Substitutions in a minibinder against a Geminicoccus response regulator

The target was a response regulator from Geminicoccus, or possibly one domain of it.

Target sequence: MPDGAGSHAPSPTPLVLVVEDEFLLAMELEAIILAQGWRVLGPVTSVEEALDLLGTRLPDVAVLDVNLHGVMVTPVAEALARHDIPFVLVSAYQPSRLQGNAVLAGAVNIGKPVGARRLVRGILQVMGQDGPTS

Starting binder sequence: SFLEAVAEIVGGPLTEEELLRFAAELRRRVPPAIIEAFLEYREMARRGERLTIYERFVYEGFRKYVRELLRAQ

The predicted pose of the binder on its target:
Amino acid sequence: MPDGAGSHAPSPTPLVLVVEDEFLLAMELEAIILAQGWRVLGPVTSVEEALDLLGTRLPDVAVLDVNLHGVMVTPVAEALARHDIPFVLVSAYQPSRLQGNAVLAGAVNIGKPVGARRLVRGILQVMGQDGPTS
Amino acid sequence: SFLEAVAEIVGGPLTEEELLRFAAELRRRVPPAIIEAFLEYREMARRGERLTIYERFVYEGFRKYVRELLRAQ
Repeated sequence: MPDGAGSHAPSPTPLVLVVEDEFLLAMELEAIILAQGWRVLGPVTSVEEALDLLGTRLPDVAVLDVNLHGVMVTPVAEALARHDIPFVLVSAYQPSRLQGNAVLAGAVNIGKPVGARRLVRGILQVMGQDGPTS
Repeated sequence: SFLEAVAEIVGGPLTEEELLRFAAELRRRVPPAIIEAFLEYREMARRGERLTIYERFVYEGFRKYVRELLRAQ
């Protein structure tokens, strides 16, 4: 029976891509995600690395910093959109920088500093998985 | 050692006392488990072993963090 023999219950555990160039923040994001029993793809720090990963494995959802070493995350967000993969942003407040960037302008932004509850809720919202009472 | 690893990352002319203080600051900011993982993956890289995506992120990410923290101080 399922107790112990198969190691764990079957479940659709989200695979969450993390694209973040700030080391401790990326580690914190990973810790929050793992604490939910979810899985992490990455973390990766650049557009190039993220696109390379997307060429080999597709996540269920992504957490993206907007600015990666001065480079906008836009190509990653566009790739995710082409695969119909939802994402949230974790970025400092800069709404004027996102005007005219269609793929980023309407995205859910958790903000910085990152709160665990806000991150988890944001991820669930973009996947269409609100809490039981929604 | 961790001090040797930090000295290597910094690459600059810190005195031994300055290096010790900086290493202590790193220990206050970075969880011990991450430091231990970094040291393990550093040794793997020095042996020429191929790092996984996560191992490379920790190894490269910690080194970058150290350099950024030094510049900020």

All structures and effects on binding described here came from computed models of the complex, and none was measured.

The first mutant carried I53->K and F62->L, and it was predicted to be a far looser binder than the starting design. Both positions lay in the binder's fourth helix, where I53 had rested against target G42 and L53, and F62 against target F23. The mutant could not be placed reliably on the target. A charge in a nonpolar contact or the loss of an aromatic ring could each have been responsible, and the starting design remained the running best.

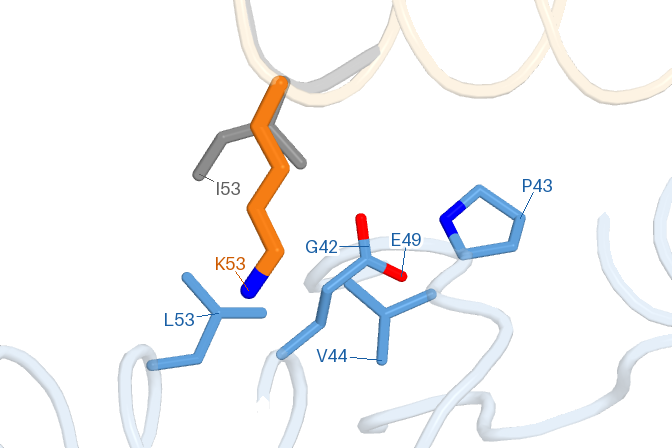
I53->K overlaid on the earlier pose, with the old side chain in gray, the new one in orange and target residues, including G42 and L53, in blue. Throughout, dashed lines are the polar contacts of just the one model drawn; the description keeps to bonds found in a majority of the models.

Following V58->Y, the target was expected to be bound far worse than by the running best. Binder V58, also in the fourth helix, had only grazed target F23 and M27. Such light contact can suggest room for a larger side chain, but the tyrosine mutant had no dependable binding mode, so the space was probably too small for the ring.

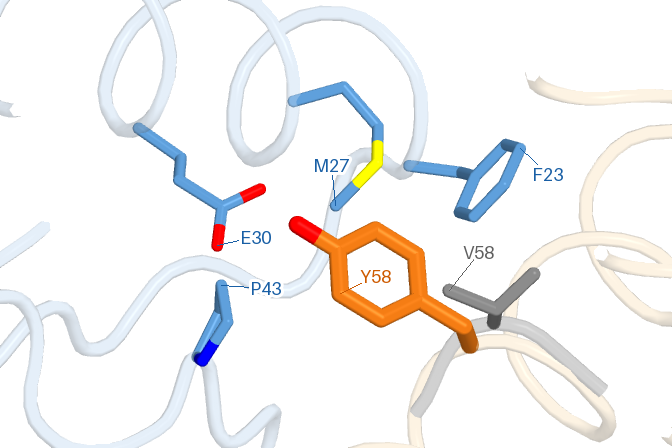
V58->Y overlaid on the earlier pose, beside target F23, M27, E30 and P43.

When the binder underwent V58->F, its complex with the target was predicted to form far less readily. Again no trustworthy arrangement replaced the one in which valine had brushed target F23 and M27. Phenylalanine lacks the hydroxyl of tyrosine, so the bulk that the two share was a likelier cause than the burial of a polar group.

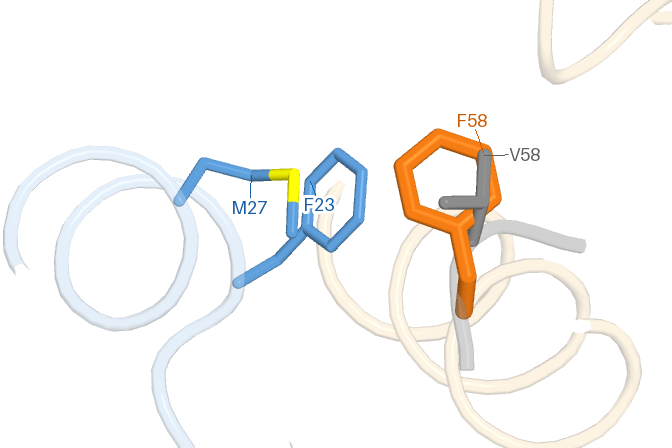
V58->F overlaid on the earlier pose, beside target F23 and M27.

Grafting F57->H onto the running best greatly loosened its modelled grip on the target. From the fourth helix, binder F57 had lain across a broad patch formed by target F23, A26, M27, P43 and T45. Histidine keeps a flat ring but is smaller and more polar, which presumably suited this largely nonpolar surface poorly. The mutant's position on the target was uncertain.

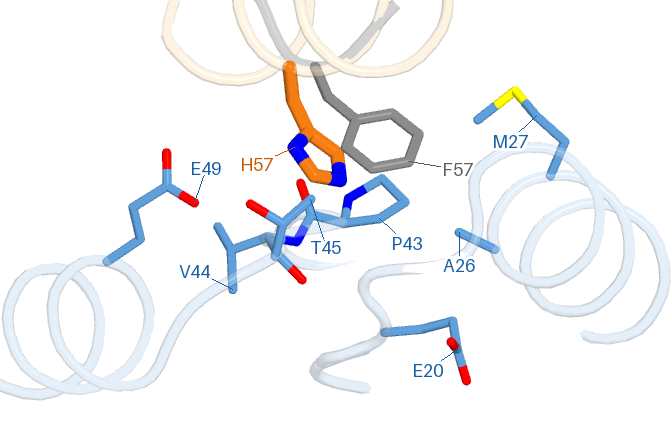
F57->H on the earlier pose, among target residues including A26, M27, P43 and T45.

For Y54->V together with G61->Y, the predicted binding verdict was strongly unfavorable. In the binder's fourth helix, Y54 had leaned on target E30, while G61 had just reached target F23. One substitution removed a large side chain and the other added one where there had been none. With no reliable model of the new complex, this mutant alone could not separate their effects.

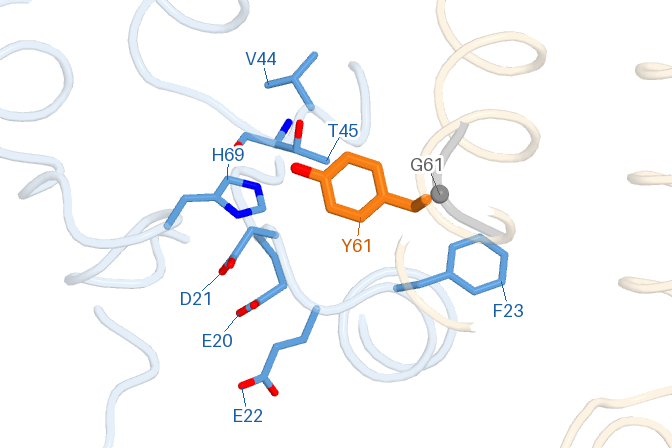
G61->Y from the double mutant on the earlier pose, near target residues including E20, F23, T45 and H69.

G61->Y was then evaluated alone for its effect on binding, and the computed call was strongly unfavorable. The binder found no convincing placement even with its Y54 intact, so G61->Y was enough to account for the preceding loss, although Y54->V was not thereby shown to be harmless. Glycine is usually a poor helix former, but here its lack of a side chain may have let the helix draw close to target F23.

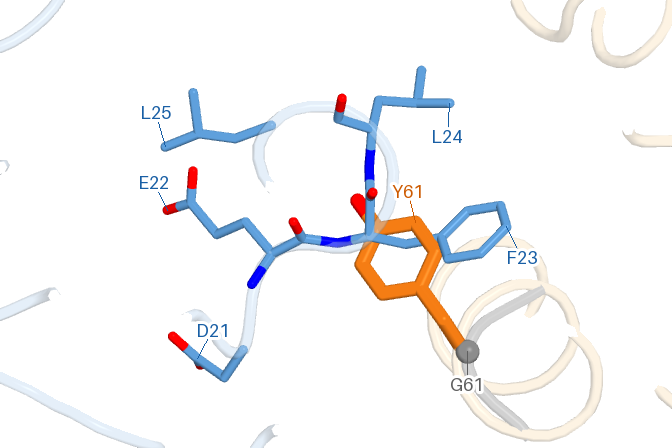
G61->Y on the earlier pose, near target D21, E22, F23, L24 and L25.

Next came I53->Y with G61->F, and the resulting binder was modelled as far looser than the running best. Aromatic rings replaced both the isoleucine against target G42 and L53 and the glycine beside target F23, and the complex became poorly defined. Crowding at binder position 61 would agree with the tyrosine result, though position 53 may also have contributed.

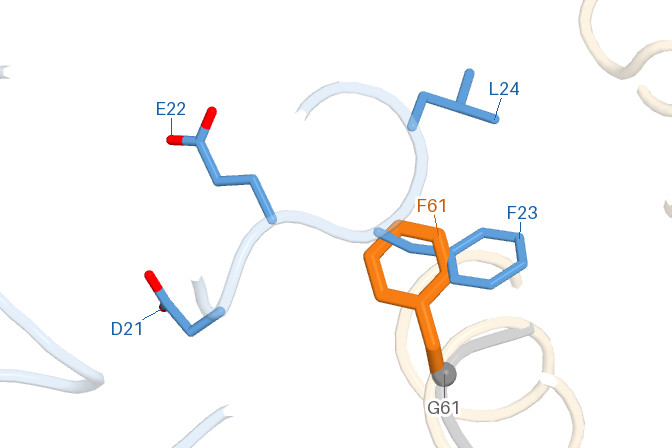
G61->F on the earlier pose, near target D21, E22, F23 and L24.

After K64->M, the target was predicted to be bound about as well as by the running best. Binder K64, in the fourth helix, had formed a salt bridge with target D21, donated a hydrogen bond to its backbone and lain against target H69. Methionine kept no persistent contact. The lysine's interactions evidently added little, perhaps because exposed polar groups give up good interactions with water in order to pair. The substitution was not kept.

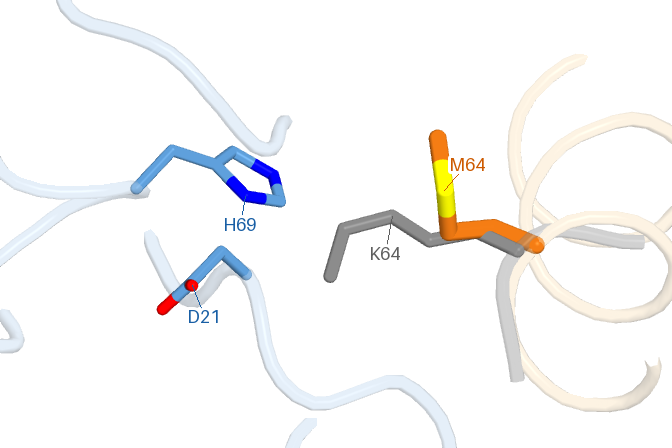
K64->M, with target D21 and H69.

With Y41->V in the binder, the complex was expected to form more readily. Position 41 lay in the binder's third helix, and neither tyrosine nor valine made lasting contact with the target, so the contacts did not explain the gain. An indirect effect on how the binder's helices settled together was possible. This mutant became the running best.

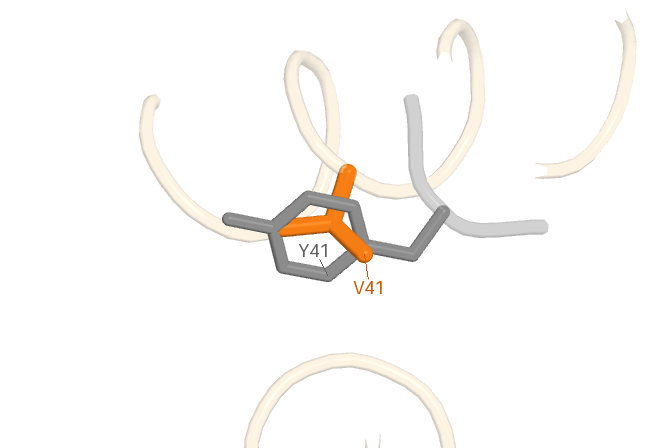
Y41->V, with no target residue near enough to be drawn.

Introducing F57->Y and K64->H into the running best severely weakened its predicted grip. Binder K64 had by now been modelled with a hydrogen bond to target H69, while F57 still covered target F23, A26, M27, P43 and T45. The mutant lacked a credible binding mode. Since position 64 had earlier tolerated methionine, suspicion fell on the hydroxyl added at position 57, but neither substitution was tested alone.

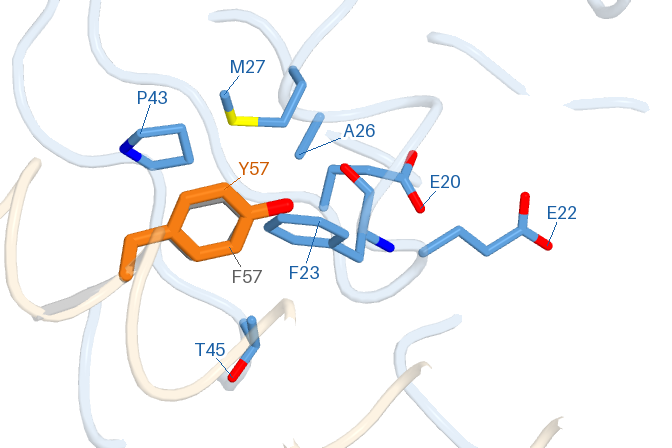
F57->Y on the earlier pose, among target residues including F23, A26, M27, P43 and T45.

In the case of F57->P, the computed verdict on binding was heavily unfavorable. Proline removed the ring that had spanned the target surface from F23 and M27 to P43 and T45, and no well-defined complex emerged. Because proline also lacks the backbone amide hydrogen used in helical hydrogen bonds, distortion of the binder's fourth helix may have compounded the loss.

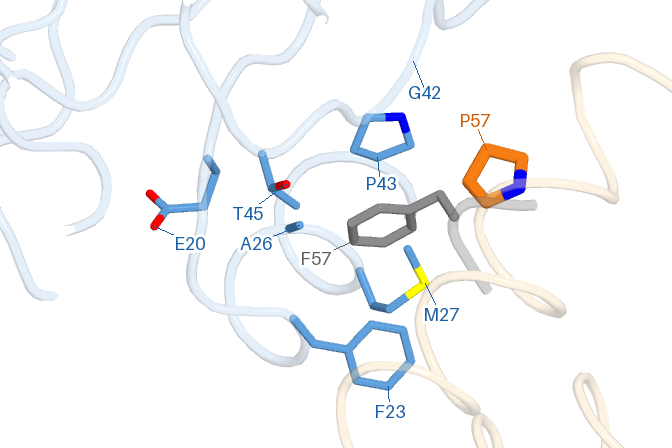
F57->P, with target residues including F23, A26, M27, P43 and T45.

R29->K and I34->T were assessed together, and the predicted effect on binding was favorable. In the binder's second helix, K29 skimmed target L24 as the arginine had. In the third, T34 sat against target F23 and M27 as the isoleucine had. Lysine preserves the positive charge, and threonine preserves the branching near the backbone in a smaller, more polar form. The unchanged contacts gave no reason for the gain, and neither substitution could be credited alone. Both joined V41 in the running best.

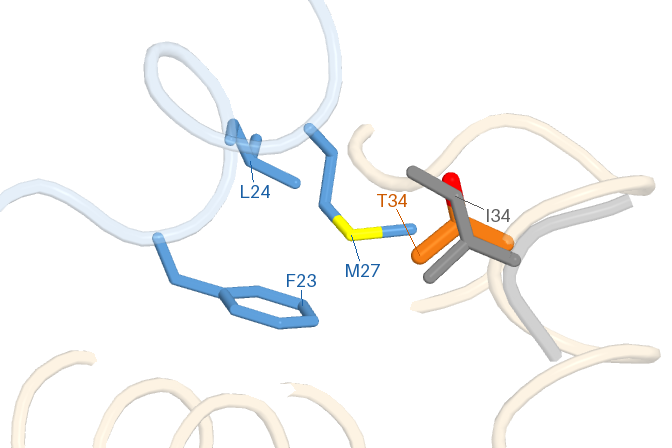
I34->T, with target F23, L24 and M27.

The next substitution was Y65->R, and it gave a far looser predicted binder than the running best. Binder Y65, in the fourth helix, had covered target F23 and L24, and the arginine mutant could not be positioned with confidence. A flexible, charged side chain was probably a poor replacement for a ring against these hydrophobic residues.

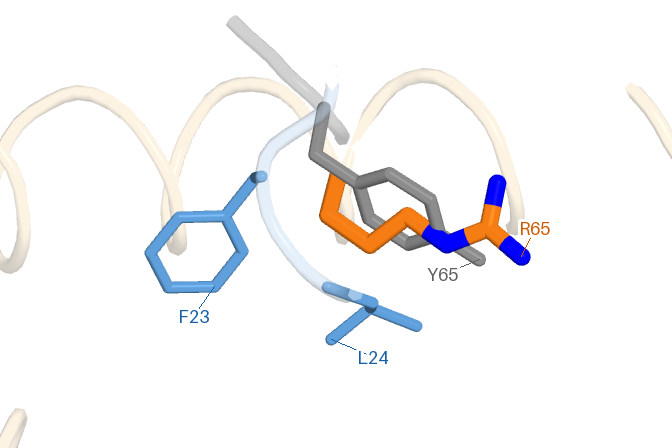
Y65->R, with target F23 and L24.

Following Y54->R, the target was expected to be bound better than by the running best. Binder Y54 had at this stage rested on target M27 and E30. Arginine gave up the contact with M27 but stayed against E30 and formed a salt bridge with it. The pairing of opposite charges plausibly supplied the gain, in contrast to position 65, where arginine had been offered nonpolar partners. R54 was carried forward.

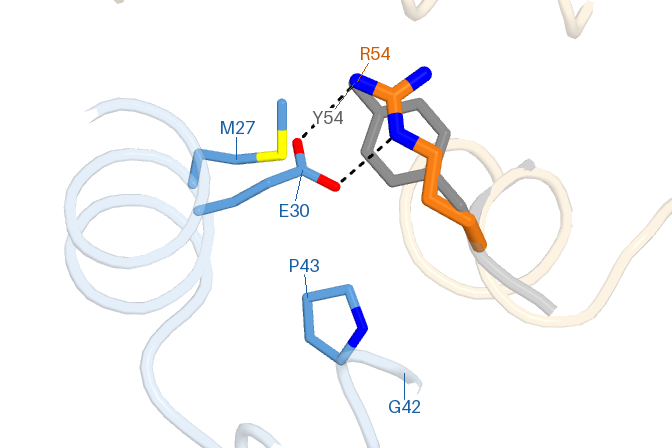
Y54->R, with target M27, E30, G42 and P43.

When the binder took on F62->Q, its complex was predicted to form much less readily. Glutamine still lay against target F23, as phenylalanine had, so the partner was the same but the chemistry differed. A polar amide is costlier to withdraw from water than a phenyl ring, and it probably could not replace the contact between aromatic side chains.

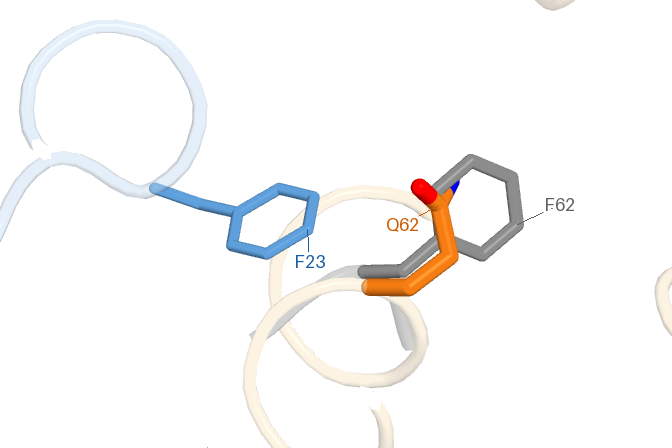
F62->Q, with target F23.

Placing R54->W on the running best greatly loosened its computed hold on the target. Tryptophan remained against target E30 and made a hydrogen bond to it, but the salt bridge was gone. Arginine had now outperformed both tyrosine and tryptophan here, which suggested that this glutamate was better met by a positive charge than by a neutral aromatic group.

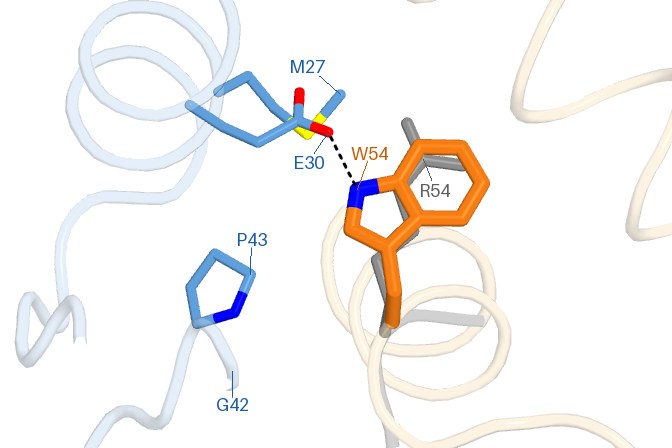
R54->W, with target M27, E30, G42 and P43.

For I53->W, the modelled binding verdict was strongly unfavorable. Tryptophan retained the isoleucine's contacts with target G42 and L53 and also reached target V44, so lost contacts did not explain the result. The large, rigid ring may have fitted awkwardly or disturbed the seating of the binder's fourth helix. Touching more of the target did not ensure a better prediction.

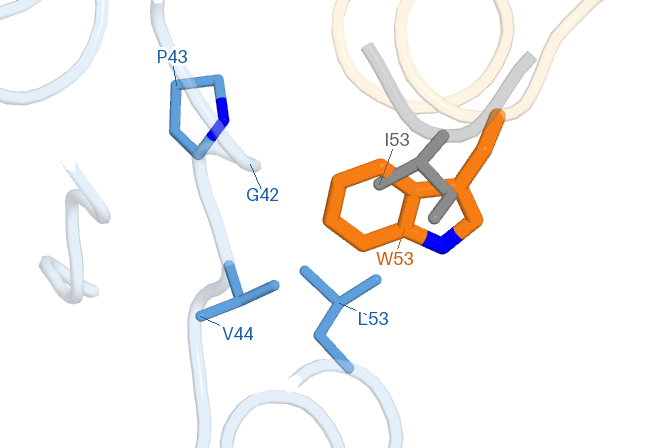
I53->W, with target G42, P43, V44 and L53.

G61->L and F62->V were evaluated as a pair, and the call on predicted binding was strongly unfavorable. Both binder positions had faced target F23, the glycine lightly and the phenylalanine closely, and the mutant had no secure placement. Added bulk at 61 and a lost ring at 62 each echoed an earlier setback, but their shares in this one were unknown.

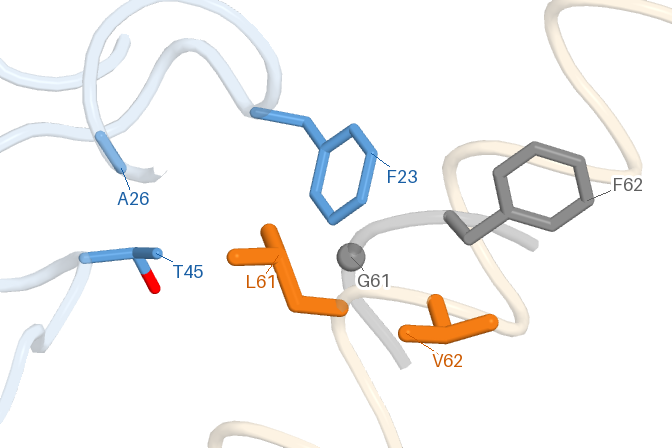
G61->L and F62->V, with target F23, A26 and T45.

Y65->Q was examined next, and the resulting binder was predicted to be looser than the running best. Glutamine kept the contacts with target F23 and L24, and the loss was plain but less severe than that seen earlier with arginine. Both results were consistent with a preference for a broad ring at this site, with a neutral polar side chain perhaps less disruptive than a charged one.

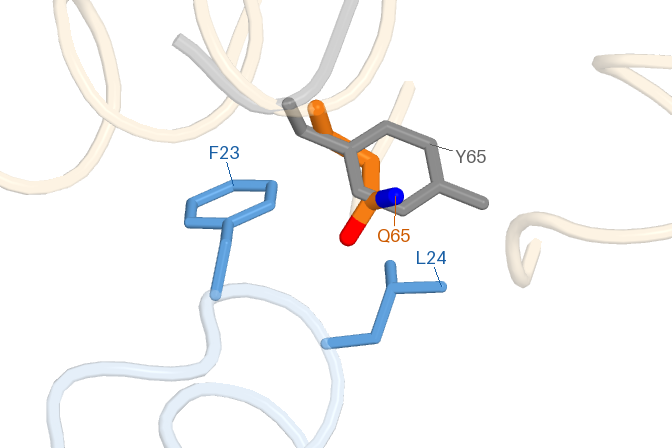
Y65->Q, with target F23 and L24.

The best design overall carried R29->K, I34->T, Y41->V and Y54->R. It was predicted to bind far better than the starting design, and its interface was modelled with confidence.

Final binder sequence: SFLEAVAEIVGGPLTEEELLRFAAELRRKVPPATIEAFLEVREMARRGERLTIRERFVYEGFRKYVRELLRAQ

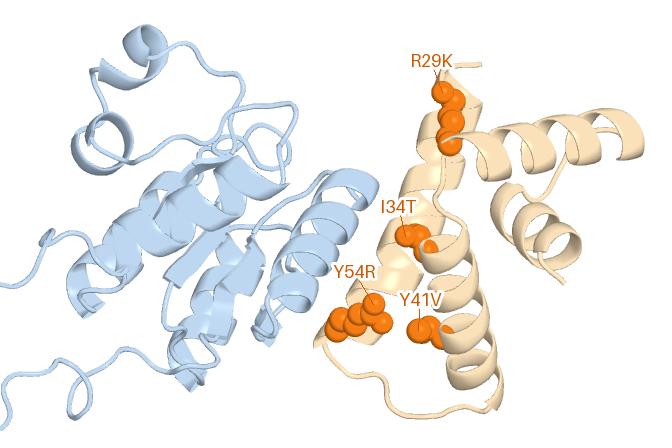
The whole final complex, with the target in pale blue, the binder in pale orange and the side chains that differ from the start as orange spheres.

The predictions favored a binder that covered the target's hydrophobic surface around F23, L24 and M27, chiefly with its fourth helix. They preferred phenylalanine at binder position 57, reaching from target F23, A26 and M27 to the loop residues P43 and T45, along with phenylalanine at 62 against target F23 and tyrosine at 65 against target F23 and L24. Smaller side chains completed the fit, with binder I53 against target G42 and L53, binder V58 against target M27, binder T34 against target F23 and M27, and the unvaried loop residue V30 of the binder against target L24. Arginine was favored at binder position 54, opposite target E30, whereas K64, which ended with a hydrogen bond to target H69, had appeared replaceable by methionine. Away from the interface, valine was preferred to tyrosine at binder position 41.

The predictions disfavored aromatic bulk at binder positions 58 and 61, tryptophan at 53 or 54, histidine or proline at 57, and polar or charged replacements for the rings at 62 and 65. They pointed to a design that kept its aromatic rings on the nonpolar patch, stayed small where the helix passed close to the target, and set a positive charge opposite target E30.